Client: What part of the target does the binder cover?

Consultant: A mostly helical surface with some adjoining loops, mixing hydrophobic side chains with lysines and arginines. The target is a reverse transcriptase zinc-binding domain-containing protein from Brassica, possibly just one domain of it.

Client: The target sequence is: METRARLFFECSYSASVWEHLTKGILRSEFTNIWSEVVLLITERHNDKKRLFCIRYAFQACIHAVWRVRNKIRHGEKLVHVQSLKKFIDKGIRNKLSLLRSKGGKGWEDIFQYWFATRM

The starting design, a 79-residue minibinder, is: NEERRDLLLILVYYQAKFNDILIDEGFSEKVMEELFDKFEKKMDEVRALGSDEYKEFAKEIVKFVKEIKKEVEEERKRR

Predicted structure:
Amino acid sequence: METRARLFFECSYSASVWEHLTKGILRSEFTNIWSEVVLLITERHNDKKRLFCIRYAFQACIHAVWRVRNKIRHGEKLVHVQSLKKFIDKGIRNKLSLLRSKGGKGWEDIFQYWFATRM
Amino acid sequence: NEERRDLLLILVYYQAKFNDILIDEGFSEKVMEELFDKFEKKMDEVRALGSDEYKEFAKEIVKFVKEIKKEVEEERKRR
Repeated sequence: METRARLFFECSYSASVWEHLTKGILRSEFTNIWSEVVLLITERHNDKKRLFCIRYAFQACIHAVWRVRNKIRHGEKLVHVQSLKKFIDKGIRNKLSLLRSKGGKGWEDIFQYWFATRM
Repeated sequence: NEERRDLLLILVYYQAKFNDILIDEGFSEKVMEELFDKFEKKMDEVRALGSDEYKEFAKEIVKFVKEIKKEVEEERKRR
């Protein structure tokens, strides 16, 4: 887990995706240095919504980049990073919209937080 | 300590994975908060470990994840 995730974050492609997902959440605390990212996602924080969104972005970034790498192994071309960013944004929007439409009243705070922190 | 960080990363990964499942299947915020708090408590246990306890505690994390899977299955049935 750590070694594979570390290799992804040391790549400019993956680092760009991480920045896209988290710069608005982290602002002046933004980092793409692996050891600092690990501290961010593993430390205890009082703000559960922020921590949830950081960890969700971490998982989304890892999975999205893994899919791209698997597609390359199967002969597909590297997806342009801006297209991957849009795909991730749309996927997250669709999930949160579906949850809200099912009457997820308590989820509204996370939905609003996520979209308020997009850059 | 790399072993401590590895255990914490495993817990973060599974917490986020279960959160994704709970979102997809429309579980309540209450269920989500309960699982979040259980993961945080387990991470606190990792933070308190001595340097010679990490390998054995990895077994407890496997048991913990299996228990969470069962709890999600049971909650799924209650719906």

How are edits judged?

Consultant: Each variant is compared with the template, the best design so far. All structures and binding changes are computed, reflecting how a prediction rates each interface, and none is measured.

Client: What does E40V do, in the binder's second helix?

Consultant: Predicted binding is much weaker. Glu40 forms salt bridges with the target's Arg44 and Arg55, which valine cannot do. The variant has no reliable pose, so lost charge pairing is only the likely cause.

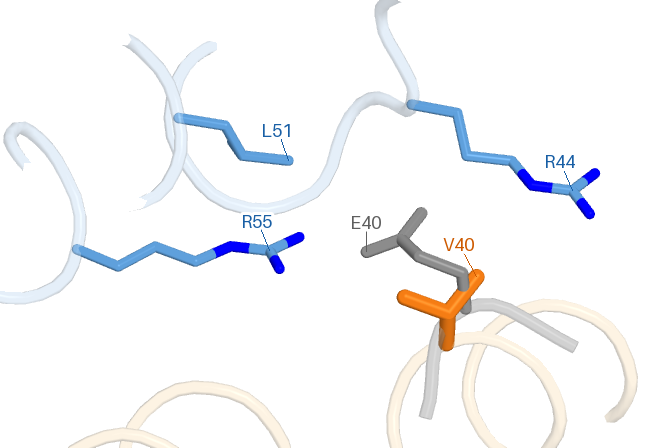
E40V near target Arg44, Leu51 and Arg55, with the old side chain gray, the new one orange and target residues blue. In every panel, a dashed line is a polar contact in that particular model; a bond that most other predictions lack is treated as absent in the text.

Client: And R47Y, in the same helix?

Consultant: It is predicted to weaken binding sharply. Arg47 hydrogen-bonds to the backbone of target Thr42, despite lying near the like-charged Arg44 and Arg55. That bond may outweigh the repulsion, though the tyrosine variant cannot be placed with confidence.

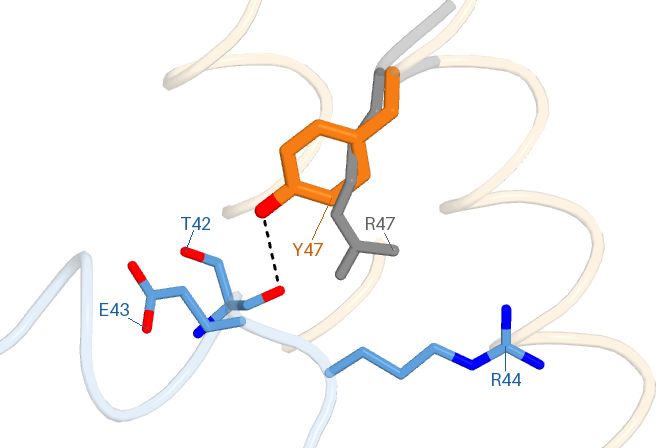
R47Y beside target Thr42, Glu43 and Arg44.

Client: What about V12K, in the first helix?

Consultant: Predicted binding is far weaker. Val12 nestles against target Ile41, Thr42 and Arg55. No dependable pose emerges for lysine, but a long, positive side chain probably suits neither the nonpolar packing nor the neighbouring arginine.

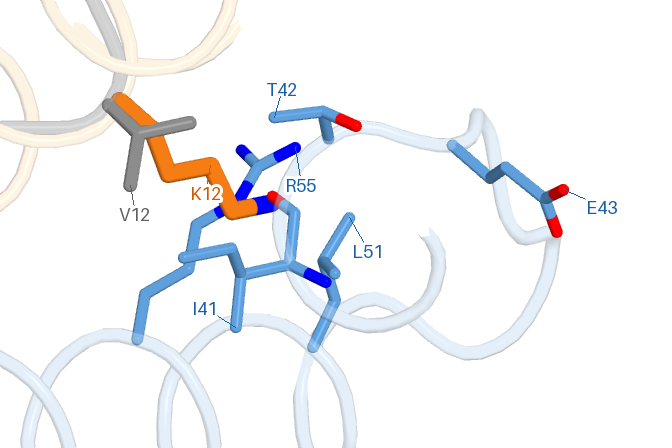
V12K, laid onto the earlier design's pose, among target Ile41, Thr42 and Arg55.

Client: How does I23K fare?

Consultant: It is predicted to diminish binding greatly. Ile23, in the first helix, rests on target Lys95, Leu99 and Trp107. Lysine instead lies against Phe52, Trp107 and Phe111, and binder Asp20 loses its hydrogen bond to target Tyr56. Putting a charge among aromatic rings is probably costly.

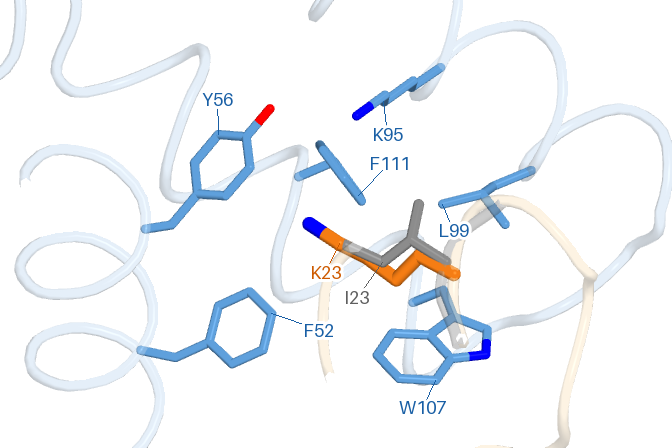
I23K among target Phe52, Lys95, Leu99, Trp107 and Phe111.

Client: What happens with E40W?

Consultant: Predicted binding is again much weaker, and the pose is uncertain. Tryptophan is large where valine is small, but neither supplies a negative charge for the target's arginines.

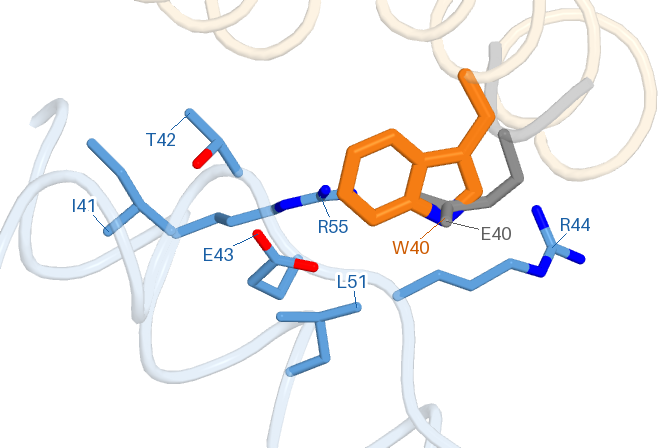
E40W near target Arg44, Leu51 and Arg55.

Client: And D24R, late in the first helix?

Consultant: Predicted binding is essentially unchanged. Asp24 pairs with target Lys95, whereas arginine only grazes Leu98. That salt bridge seems dispensable, perhaps because binder Asp20 also pairs with Lys95.

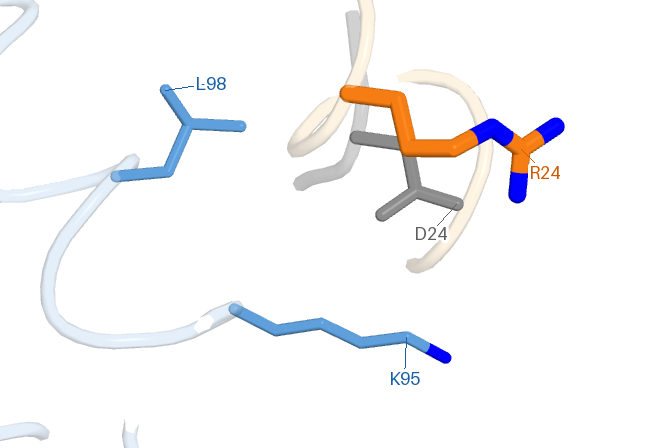
D24R near target Lys95 and Leu98.

Client: What does E29I do, early in the second helix?

Consultant: It is predicted to strengthen binding. Glu29 lies against Gly106 in a target loop, while isoleucine reaches Trp107, whose ring plausibly prefers a hydrophobic neighbour. This variant becomes the template.

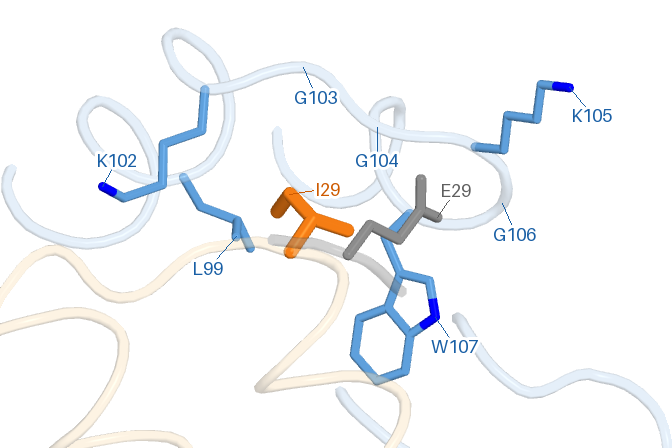
E29I beside target Lys105, Gly106 and Trp107.

Client: On that template, what about E40M?

Consultant: Predicted binding is far weaker. Methionine touches target Arg44 and Leu51 but gives up the salt bridge Glu40 makes here with Arg55. Along with valine and tryptophan, it suggests that packing cannot replace this charge.

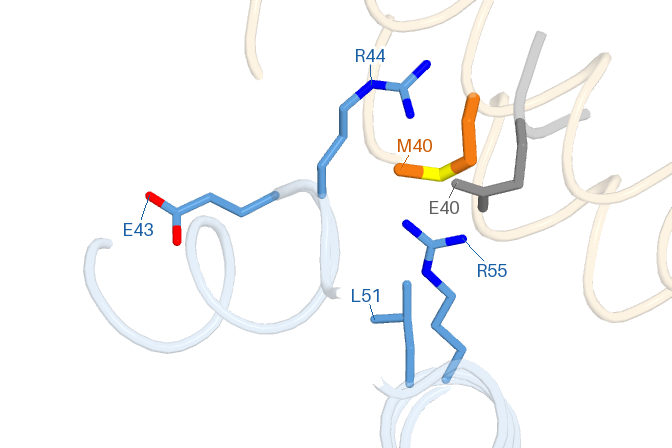
E40M near target Arg44, Leu51 and Arg55.

Client: How about D24S?

Consultant: It leaves predicted binding about the same. In this template Asp24 only brushes target Lys95, and serine just skims Lys95 and Leu98, so there seems little to lose. Asp24 stays.

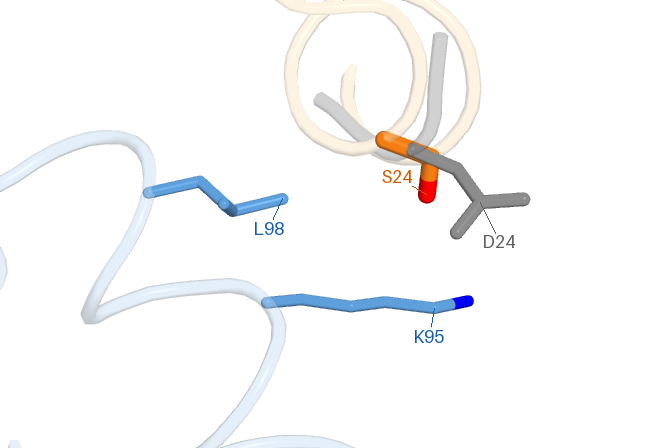
D24S near target Lys95 and Leu98.

Client: And L8Y, in the first helix?

Consultant: There is no appreciable change in predicted binding. Leucine and tyrosine both lean on target Thr42. Binder Val12 loses its contact with that threonine, while binder Arg47 is no longer close to target Arg55, and these effects may cancel. Leu8 stays.

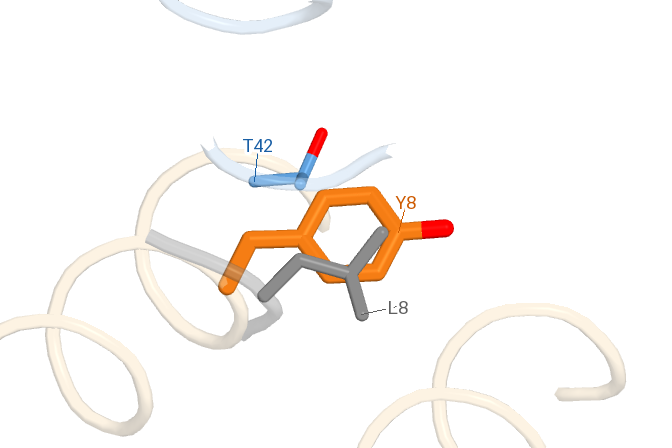
L8Y beside target Thr42.

Client: What does F27Y do, in the loop between the first two helices?

Consultant: The edit is predicted to boost binding. Phe27 has no consistent target contact in this template, whereas Tyr27 makes a backbone hydrogen bond with target Trp107, as Phe27 does in the starting design. Binder Ile23 also gains contact with target Phe111. The new hydroxyl has no evident target partner, so it may help by settling the loop. F27Y joins the template.

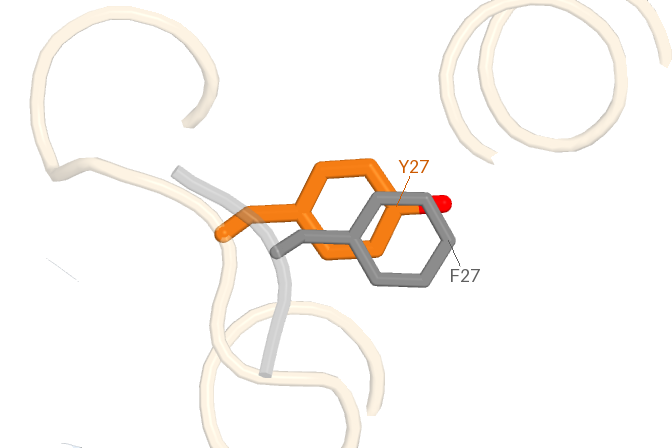
F27Y, with no target residue close enough to be drawn.

Client: What about M32L, in the second helix?

Consultant: Predicted binding is weaker. Met32 lies against target Phe52 and Trp107, while leucine meets Leu99 instead. Binder Glu33 and Phe36 pick up Trp107, but Ile23 loses both it and Phe111. Methionine's flexible, unbranched chain probably fits these rings better.

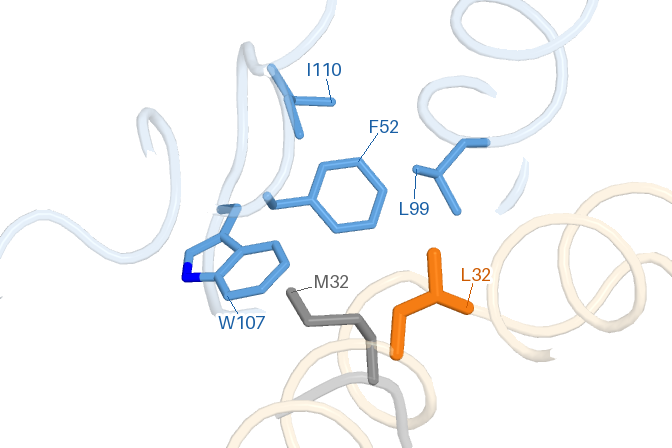
M32L among target Phe52, Leu99, Trp107 and Ile110.

Client: And I29S?

Consultant: It is predicted to diminish binding. In this template Ile29 contacts target Gly106, Trp107 and Ile110, and its backbone hydrogen-bonds to that of Lys105. Serine keeps only Trp107, and binder Ile23 again loses its aromatic partners. A new salt bridge from binder Glu33 to target Lys48 apparently fails to make up for the lost packing.

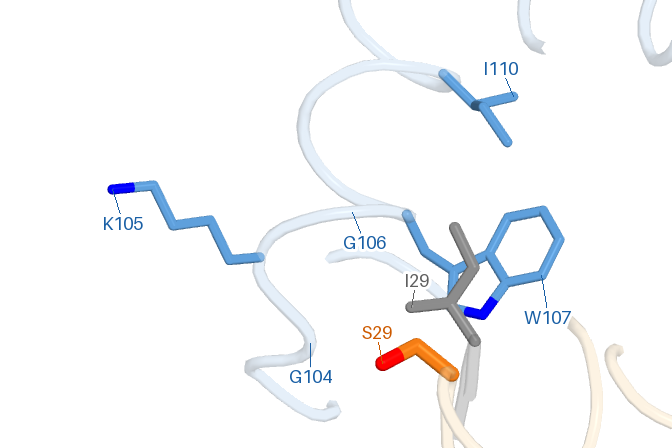
I29S near target Lys105, Gly106, Trp107 and Ile110.

Client: How does R78K fare, in the third helix?

Consultant: Predicted binding holds level. Neither side chain has a lasting contact with the target, and the charge is conserved. Arg78 stays.

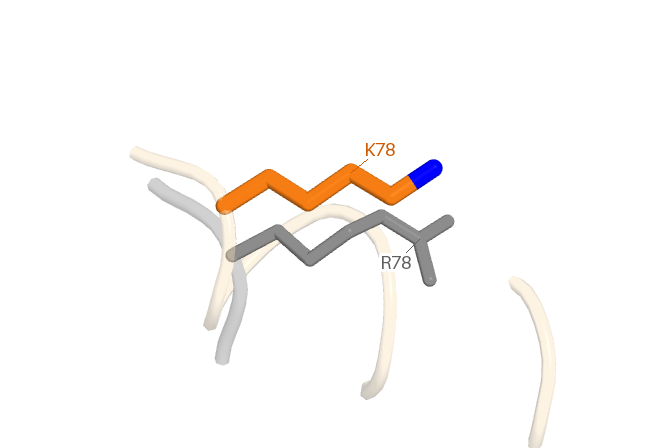
R78K, with no target residue near enough to be shown.

Client: What happens with L9A, in the first helix?

Consultant: Predicted binding is stronger. Leu9 touches target Glu2, Trp34 and Ile41, and alanine keeps only Trp34. However, binder Glu2 trades an unfavourable approach to the target's own Glu2 for a salt bridge with target Arg6, although binder Arg5 loses its bridge to target Glu2. Binder Arg5 and Tyr13 gain contacts with target Ser35 and Gln59, respectively. The smaller side chain may let the helix seat better. L9A enters the template.

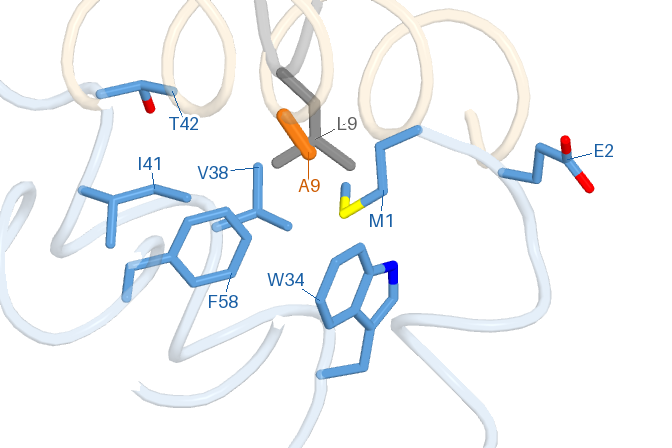
L9A near target Glu2, Trp34, Val38 and Ile41.

Client: And A16R, further along that helix?

Consultant: It is predicted to weaken binding substantially. Ala16 sits against target Arg55 and Gln59. Arginine also reaches Phe52 and Tyr56, but binder Gln15 loses its packing against Arg55, Asp20 its salt bridge to Lys95, and Ile23 its contact with Phe111. Extra bulk and a positive charge beside Arg55 probably unsettle the helix.

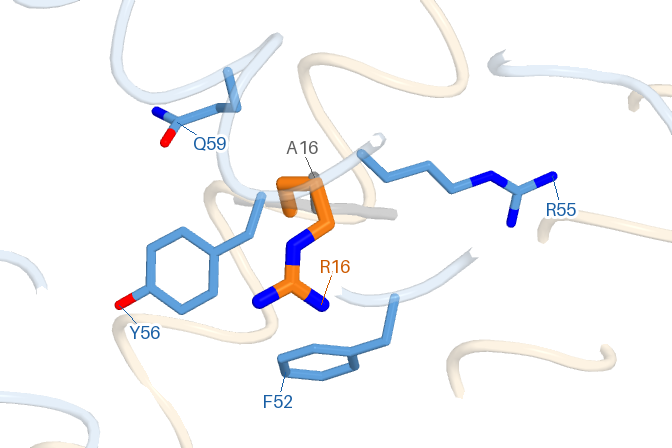
A16R among target Phe52, Arg55, Tyr56 and Gln59.

Client: Which design comes out best overall?

Consultant: The one carrying E29I, F27Y and L9A. Its predicted binding is much stronger than the starting design's, and its interface is modelled with confidence.

Its sequence is: NEERRDLLAILVYYQAKFNDILIDEGYSIKVMEELFDKFEKKMDEVRALGSDEYKEFAKEIVKFVKEIKKEVEEERKRR

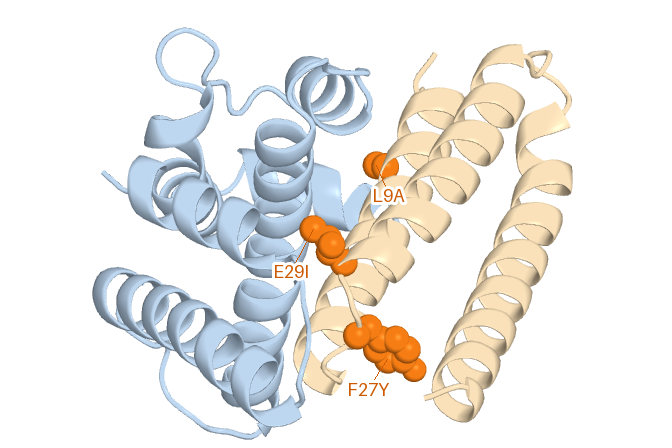
The final complex, with the target pale blue, the binder pale orange and the side chains that differ from the start as orange spheres.

Client: So what does this target want from a binder?

Consultant: The predictions favor hydrophobic side chains around target Trp107: binder Ile23, Ile29 and Met32, with Tyr27 in the connecting loop. Lysine at 23, serine or glutamate at 29, and even leucine at 32 all fare worse.

Along the binder's first helix they favor compact, nonpolar residues: Ala9 against target Trp34, Val12 against Ile41 and Thr42, and Ala16 against Arg55 and Gln59. Long, positive side chains at 12 and 16 are best avoided.

They also favor keeping the binder's Glu40 opposite target Arg44 and Arg55, and its Arg47 bonded to the backbone of target Thr42. Binder Gln15 and Asp20 hydrogen-bond to target Arg55 and Tyr56, respectively, though no variant tests them directly. Binder positions 8, 24 and 78 tolerate the substitutions tried. Above all, the predictions favor leaving the acid at position 40 in place and keeping added positive charge out of the closely packed sites.